The target is a PIN domain-containing protein from Oscillospiraceae.

Target sequence: MNSFDSFLNPERKPNIRFKLSPYPDEFEMRLLSAEEDREILRRMQGDKKLDGADALIAYAAEALVVPDLHNADFQDKLSKKAGRPVLSPADALVAMTTSAELSAILGAYTEFSGVDVTFTEGVEEIKN

Starting minibinder sequence: SRFRDFLYYVLRKFSPSGSGNEADYEDLSDEEAIEALMRKFPGDPRAQRTLRFALKVNRFVNQ

Structure prediction before any mutation:
């Protein structure tokens, strides 16, 4: 074990699971890496038709492990049901949900993704 | 818009017994609405975390 092990293998919070009343199965979300976060924002940079919801949808769609919104068969089924192309995980999330359901899923991601920062204080740290 | 739908979801979720009124935010820009919501829930860390994320993405996509 070396002096960097805790920074190489942090104990991150596990995937969350939650139930949304119209869906019999639980949703599951993972955390996104900083690189994934930056890539989402980079893809949206400069598109004046997009708003903050489009970014949140992209985040939640990427974070969802269940349902797997990257699954091509699921996207095809959603496309047929919606009567329009579903070509991305973000499209799939919108096509699958009502406005209320979508907002709740976005809310789940935003609450889950946060971390707590605690400034530690020791007697020696301050007095010395 | 979907962003306003989300902001109003936040308003309803964190307001006790439906005390929030969407009309209070309709004349505000998205950024102003987020900031007003942050002032409405000053002692709620879950609301603050959600609204800071909303503020971050709103500022980024509008730049």
């Amino acid at each position: 074990m070396n002096s960097f092990d805790s920074f190489l293998n942090p104990e991150r919070k596990p995937n969350i699971r939650f139930k949304l009343s119209p869906y019999p199965d639980e949703f599951e979300m993972r955390l996104l890496s900083a690189e994934e976060d930056r890539e989402i924002l980079r893809r949206m940079q400069g598109d004046k038709k997009l708003d903050g919801a489009d970014a949140l949808i992209a985040y939640a769609a990427e974070a969802l492990v269940v349902p797997d919104l990257h699954n091509a068969d699921f996207q095809d089924k959603l496309s047929k049901k919606a009567g329009r192309p579903v070509l991305s995980p973000a499209d799939a999330l919108v096509a699958m949900t009502t406005s209320a359901e979508l907002s709740a899923i976005l809310g789940a991601y935003t609450e889950f993704s946060g971390v707590d920062v605690t400034f530690t204080e020791g007697v020696e740290e301050i007095k010395n | 818009s979907r962003f306003r739908d989300f902001l109003y979801y936040v308003l309803r979720k964190f307001s006790p017994s439906g005390s929030g009124n969407e009309a209070d935010y309709e004349d505000l820009s998205d950024e102003e609405a987020i900031e007003a919501l942050m002032r409405k829930f000053p002692g709620d860390p879950r609301a603050q975390r959600t609204l800071r994320f909303a503020l971050k993405v709103n500022r980024f996509v509008n730049q």

All the structures and binding changes described here came from computer prediction, and none was observed in an experiment.

## Mutant 1: positions 5, 57 and 60

In terms of binding the target, D5->Q + V57->Y + F60->N was predicted to make the binder far inferior to the parent sequence, at this point the starting design. The mutant could not be placed reliably on the target. In the parent, binder D5 hydrogen-bonded to target S99, V57 nestled against target G52, A55, L56 and Y59, and F60 lay on target L41 and Q45. Tyrosine may have been too bulky for the valine's niche, though any of the edits could have been responsible.

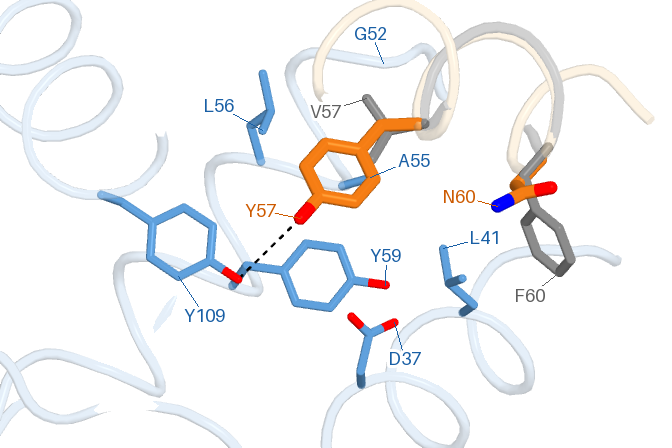
V57->Y and F60->N near target L41, G52, A55, L56 and Y59, with old side chains in gray, new ones in orange and target residues in blue. Each close-up shows one of several predicted models, with close polar atoms joined by dashes; the description keeps to bonds found in a majority of the models.

## Mutant 2: positions 3, 9 and 13

F3->Y + Y9->F + K13->R probably impaired binding severely, going by the prediction. Each new residue kept its predecessor's target partners: Y3 touched G52, A53 and L56, F9 touched S103 and A104, and R13 formed the salt bridge with E111. Elsewhere, binder F6 and F14 gained contacts, while binder T50 lost its hydrogen bond to target T110. These small shifts did not explain so large a drop.

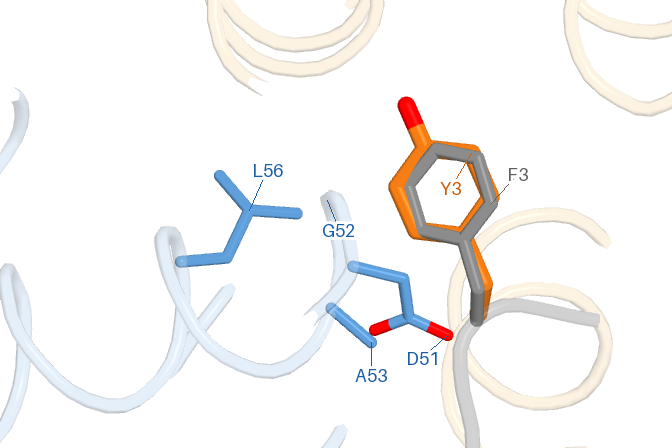
F3->Y beside target G52, A53 and L56.

## Mutant 3: positions 2, 13 and 60

Let's talk about R2->H + K13->L + F60->Y. It badly hurt predicted binding and left no trustworthy model of the complex. Binder R2 and K13 had formed salt bridges with target D54 and E111, respectively. Histidine is mostly neutral and leucine is uncharged, so losing those attractions was a plausible cause, although the hydroxyl added at binder position 60 could not be ruled out.

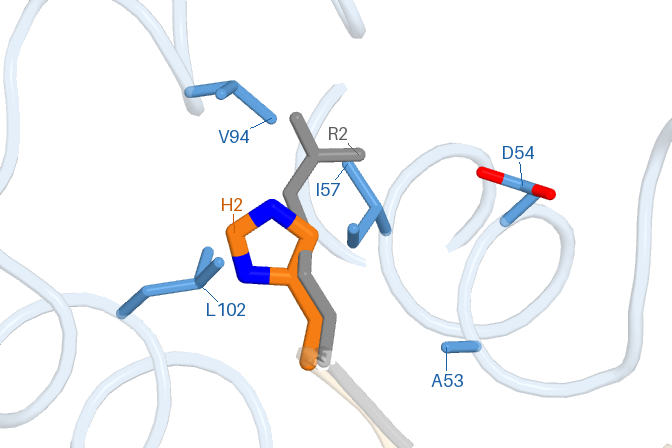
R2->H near target A53, D54 and V94.

## Mutant 4: positions 3, 46 and 53

F3->T + R46->Y + F53->T left the binder far inferior to the parent sequence in predicted binding, with no convincing bound arrangement. Binder F3 and F53 had both pressed against target L56, and F53 also reached target Y59, Y109 and T110. Threonines would presumably cover much less of that surface, and tyrosine could not replace the salt bridge from binder R46 to target E111.

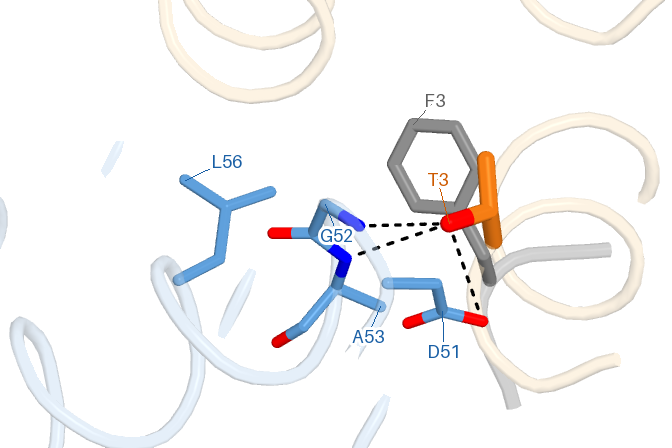
F3->T next to target G52, A53 and L56.

## Mutant 5: positions 2, 49 and 60

R2->A + R49->A + F60->N was expected to weaken binding greatly, and where this mutant would sit was uncertain. The binder's two arginines had paired with target D54 and D116 while touching target V94 and G114. Alanine has neither their charge nor their reach. The accompanying asparagine also put a polar group where binder F60 had met the greasy target L41.

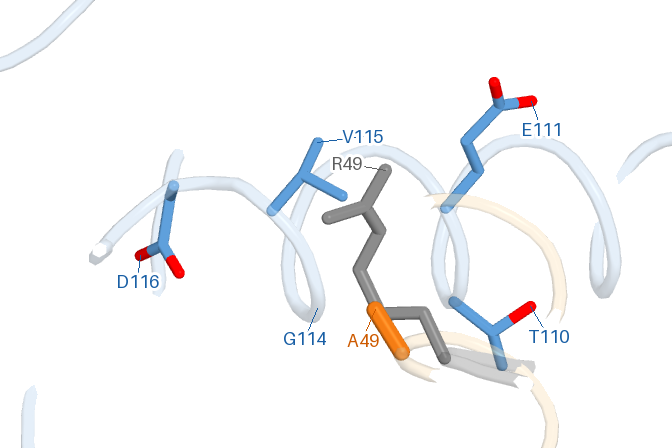
R49->A near target E111, G114 and D116.

## Mutant 6: positions 6, 49 and 56

Next came F6->N + R49->V + K56->R. It sharply reduced predicted binding, and no dependable complex emerged. Binder F6 had sat among target L56, S103, L106 and G107, a largely nonpolar patch that seemed a poor home for asparagine. Valine removed the charge that had paired with target D116, whereas arginine kept a positive charge available for target D37.

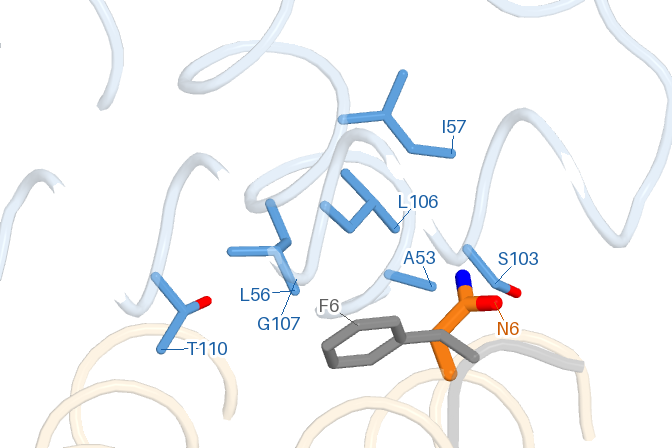
F6->N among target L56, S103, L106 and G107.

## Mutant 7: positions 2, 3 and 53

For binding the target, R2->Q + F3->W + F53->Y was modelled as inferior to the parent sequence. Binder Q2 gave up the salt bridge with target D54 and hydrogen-bonded to target S99 and S103 instead, while W3 kept the phenylalanine's partners. Binder Y53 hydrogen-bonded to target Y109 but left target L56 and Y59. The binder's links from T50 to target T110 and from K56 to target D37 also weakened, the hydrogen bond and salt bridge both disappearing. The new polar contacts apparently did not cover these losses.

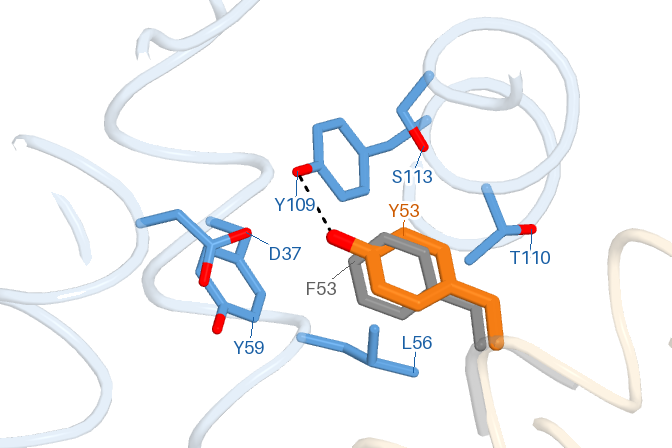
F53->Y near target L56, Y59, Y109 and T110.

## Mutant 8: positions 3, 5 and 53

F3->R + D5->L + F53->L was predicted to impair binding heavily, and the binder found no clear resting place. Arginine brought a charge to the nonpolar spot by target A53 and L56, and L5 could not make the aspartate's hydrogen bond to target S99. Binder L53 stayed hydrophobic but lacked a flat ring to lay against target Y59 and Y109. The separate costs could not be untangled.

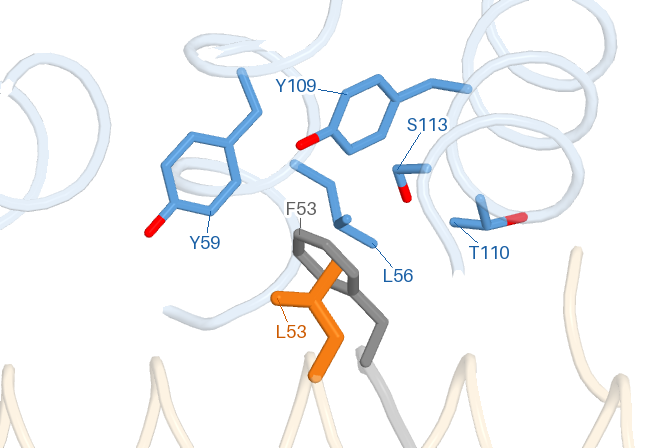
F53->L beside target L56, Y59 and Y109.

## Mutant 9: positions 3, 46 and 49

Consider F3->L + R46->K + R49->F. It hurt predicted binding. Binder L3 held on to target A53 but lost G52 and L56, and K46 only grazed target E111. Binder F49 traded the salt bridge with target D116 for contact with target T110 and S113, still touching G114. Binder N58 picked up target G52, but binder K56 lost its bridge to target D37. Poorer charge pairing and thinner packing may both have contributed.

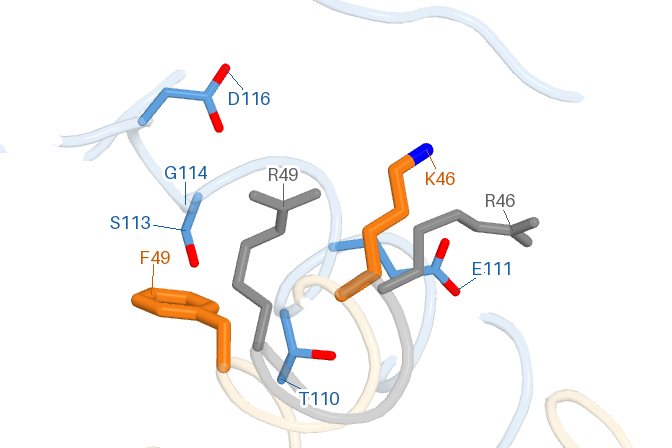
R49->F and R46->K near target T110, E111, G114 and D116.

## Mutant 10: positions 3, 5 and 9

With F3->N + D5->L + Y9->S, the binder's predicted grip was far inferior to that of the parent sequence, and its placement became unreliable. All the edits fell on the binder's first helix. Small polar side chains replaced the rings that had covered target G52, A53, L56, S103 and A104, and the hydrogen-bonding partner for target S99 was removed. That likely left the helix little to hold on with.

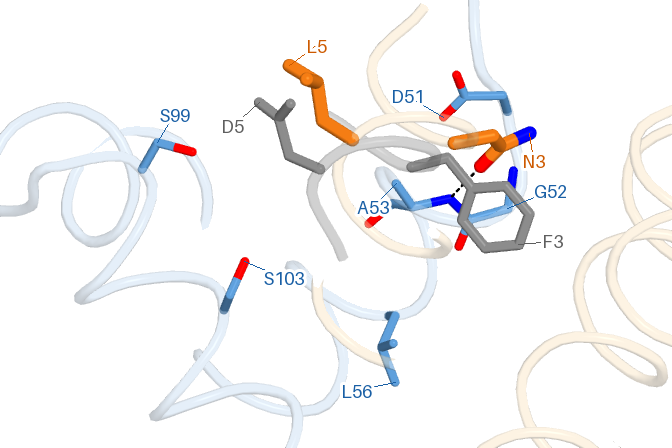
F3->N and D5->L near target A53, L56, S99 and S103.

## Mutant 11: positions 56, 57 and 60

K56->V + V57->G + F60->P probably did major damage to binding, as the model yielded no credible complex. The edits removed the binder's salt bridge to target D37 and the side chains that had met target L41, L56 and Y59. Glycine and proline also tend to destabilize helices, so the end of the binder's fourth helix may have frayed.

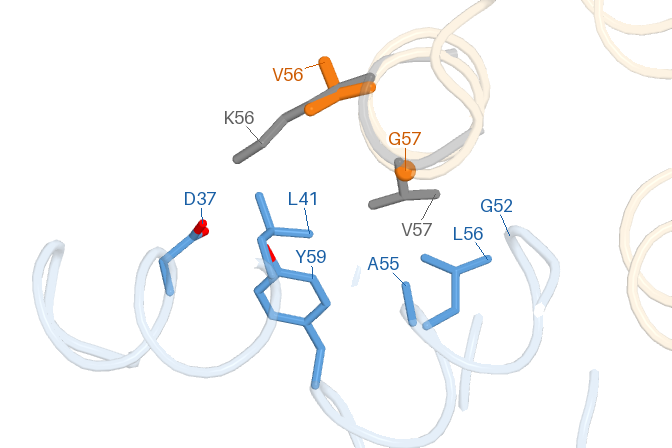
V57->G and K56->V, laid onto the parent's pose, near target D37, L56 and Y59.

## Mutant 12: positions 50, 56 and 60

Let's talk about T50->A + K56->R + F60->A. It helped predicted binding, and this mutant became the parent sequence. Binder A50 still touched target T110, without the hydrogen bond, and R56 kept the salt bridge with target D37. Binder A60 stayed against target L41, and its backbone hydrogen-bonded to target Q45.

Elsewhere, binder F53 reached target S113, V61 reached target M44, and D5 gained a backbone hydrogen bond with target S103. Binder F6 and V57 slipped off target G107 and G52, respectively. Small, helix-friendly alanines may have let the fourth helix settle more comfortably, but no single edit could be credited.

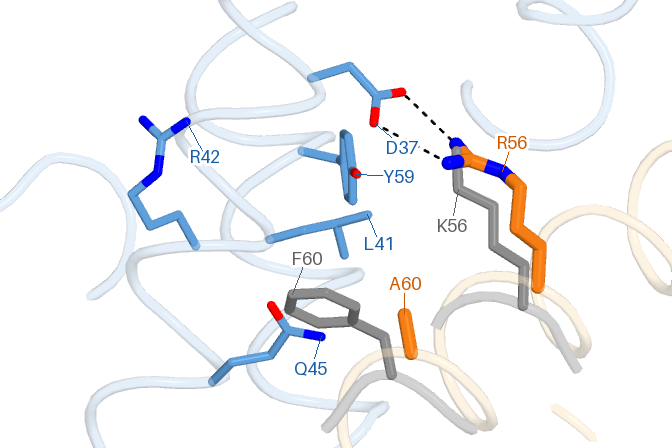
F60->A and K56->R beside target D37, L41 and Q45.

## Mutant 13: position 53

On its own, F53->Y made the binder far inferior to the new parent sequence in predicted binding. The tyrosine kept target L56, Y59, Y109 and T110 as neighbors and added hydrogen bonds to target D37 and Y109. It lost target S113, while binder V61 left target M44 and V57 regained target G52. Perhaps the hydroxyl was costly to bury or nudged the helix, since extra hydrogen bonds did not mean a better result.

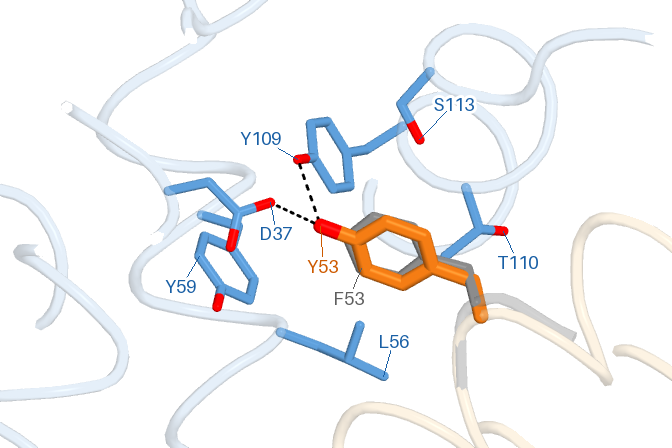
F53->Y among target D37, L56, Y59, Y109 and S113.

## Mutant 14: positions 49, 50 and 57

R49->D + A50->L + V57->M was computed to impair binding drastically, leaving the bound position unresolved. Binder R49 had paired with target D116, so an aspartate there would likely be repelled, even though the arginine had also been close to the like-charged target K127. Leucine and methionine added bulk where binder A50 met target T110 and V57 met target A55, L56 and Y59, possibly crowding the helix.

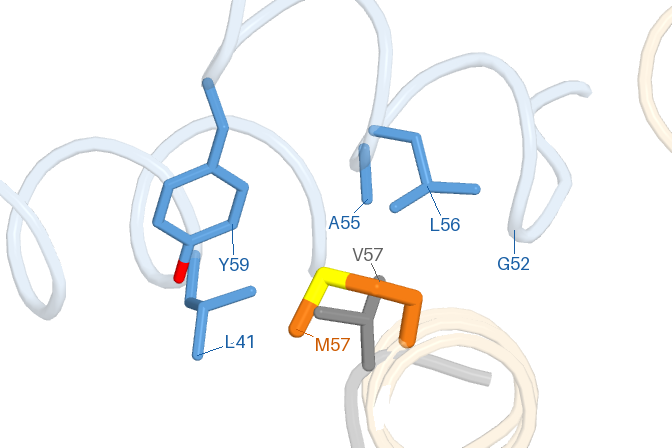
V57->M near target A55, L56 and Y59.

## Mutant 15: positions 10, 19 and 38

Now for V10->I + S19->D + M38->L. It helped predicted binding, and all these edits passed into the parent sequence. The binder positions lay in the first helix, a loop and the third helix, and none had lasting contact with the target before or after. The contacts therefore offered no explanation, though a steadier binder fold was one possibility.

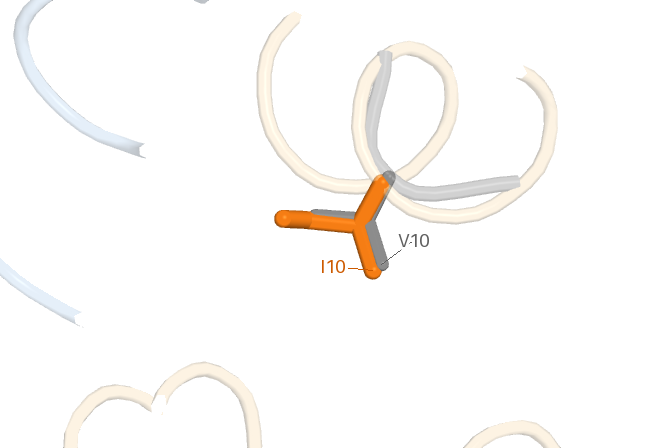
V10->I, with no target residue close enough to be drawn.

## Mutant 16: positions 3, 56 and 61

F3->N + R56->K + V61->Y was modelled as far inferior to the parent sequence at binding the target, with no well-defined complex. Asparagine again removed the binder's ring from target G52, A53 and L56, and tyrosine may have been too large where binder V61 had touched target M44 and D51. Lysine had bridged to target D37 in the starting design, making that edit a less obvious suspect.

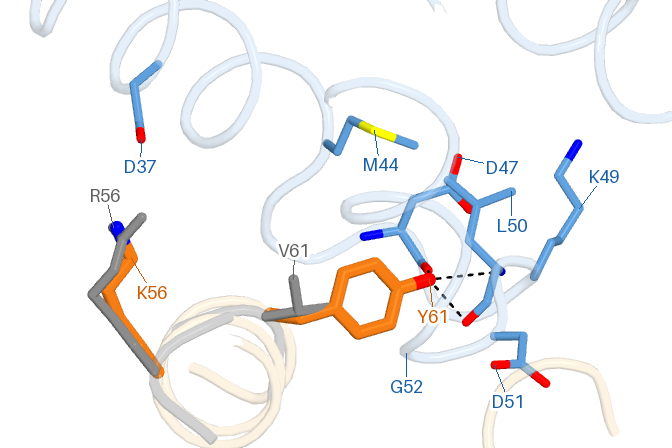
V61->Y and R56->K near target D37, M44 and D51.

## Mutant 17: position 54

A54->T improved predicted binding and was carried into the parent sequence. Binder A54 had made no persistent contact with the target, and the threonine just brushed target L56 and T110. Binder F6 shifted from target T110 onto S103 and G107, while D5 lost its backbone hydrogen bond with target S103. The slightly larger side chain may have filled a gap and adjusted how F6 sat.

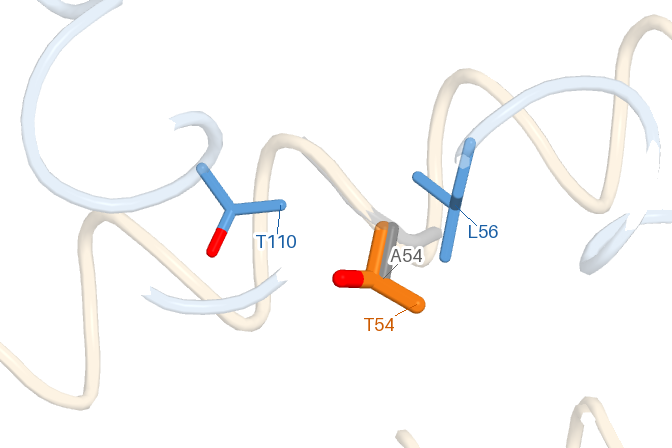
A54->T beside target L56 and T110.

## Mutant 18: position 61

Take V61->I. It left predicted binding essentially unchanged, so the parent sequence kept its valine. Binder I61 retained target M44 and D51 and also reached target A55. This spot near the end of the helix seemed to have room for another methyl group but little to gain from it.

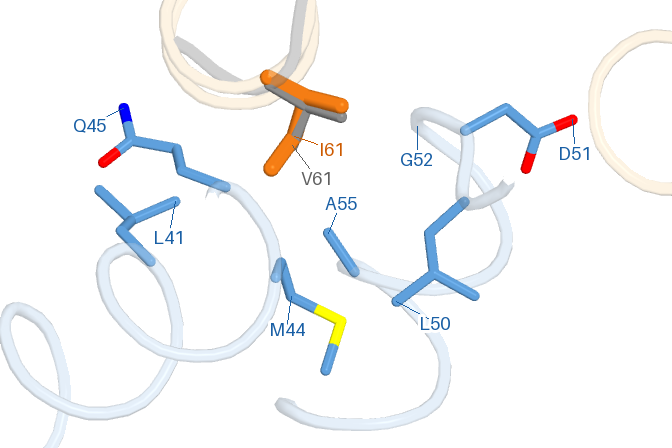
V61->I near target M44, D51 and A55.

## Mutant 19: positions 6, 14 and 49

In predicted binding, F6->N + F14->L + R49->T was far inferior to the parent sequence. Binder N6 stayed by target L56 and L106 and hydrogen-bonded to the backbone of target G107, but lost S103. Binder L14 gave up a glancing contact with target E111, and T49 still touched E111 but lost target G114 and the salt bridge with D116. Binder V61 gained target G52, while R2 left target V94. Losing a ring and a charge together was the likeliest explanation.

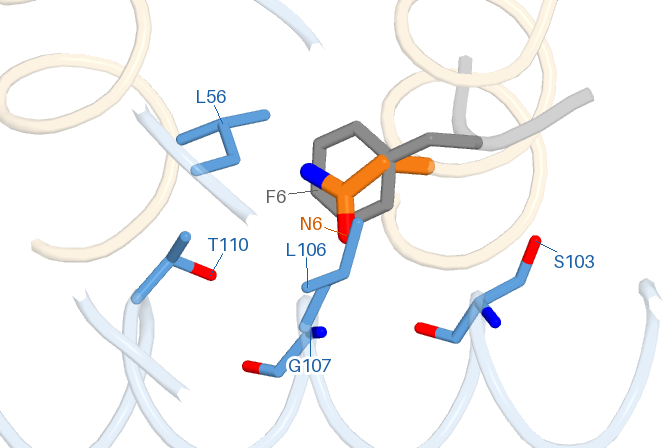
F6->N next to target L56, S103, L106 and G107.

## What the target wants

The best design carried V10->I + S19->D + M38->L + T50->A + A54->T + K56->R + F60->A. It was predicted to bind far better than the starting design, with a confidently modelled interface.

Final sequence: SRFRDFLYYILRKFSPSGDGNEADYEDLSDEEAIEALLRKFPGDPRAQRALRFTLRVNRAVNQ

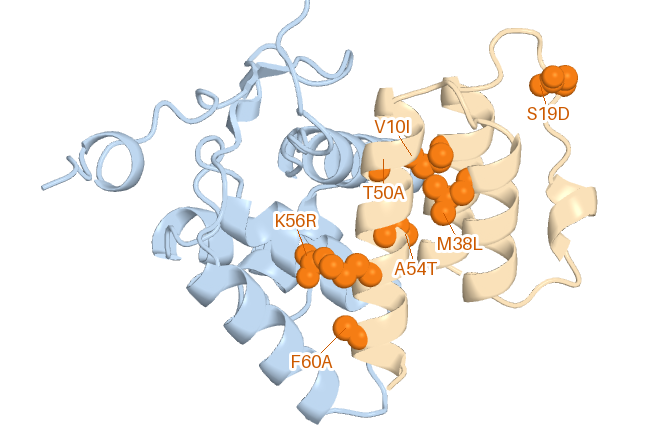
The final complex, with the target in pale blue, the binder in pale orange and the side chains that differ from the start as orange spheres.

The predictions favored a hydrophobic center built from the binder's first and fourth helices, with F3, F6, F53 and V57 gathered around target L56. Phenylalanine at binder position 53 had the clearest support, because adding a hydroxyl alone was very costly. Every mutant that changed binder position 3, 6 or 57 also fared worse, though always with other edits present.

Around that center, the favored designs matched the target's acidic residues with positive side chains: binder K13 and R46 for target E111, R49 for target D116, and R56 for target D37. They also kept binder R2 against target V94, D5 hydrogen-bonded to target S99, and Y9 over target S103 and A104.

Along the binder's fourth helix, the predictions favored compact side chains: alanines at 50 and 60 (tested as a group with R56), threonine at 54, and valine or isoleucine at 61. They argued against making the central rings smaller or more polar, stripping the surrounding positive charges, and putting bulky or helix-breaking residues at binder position 57.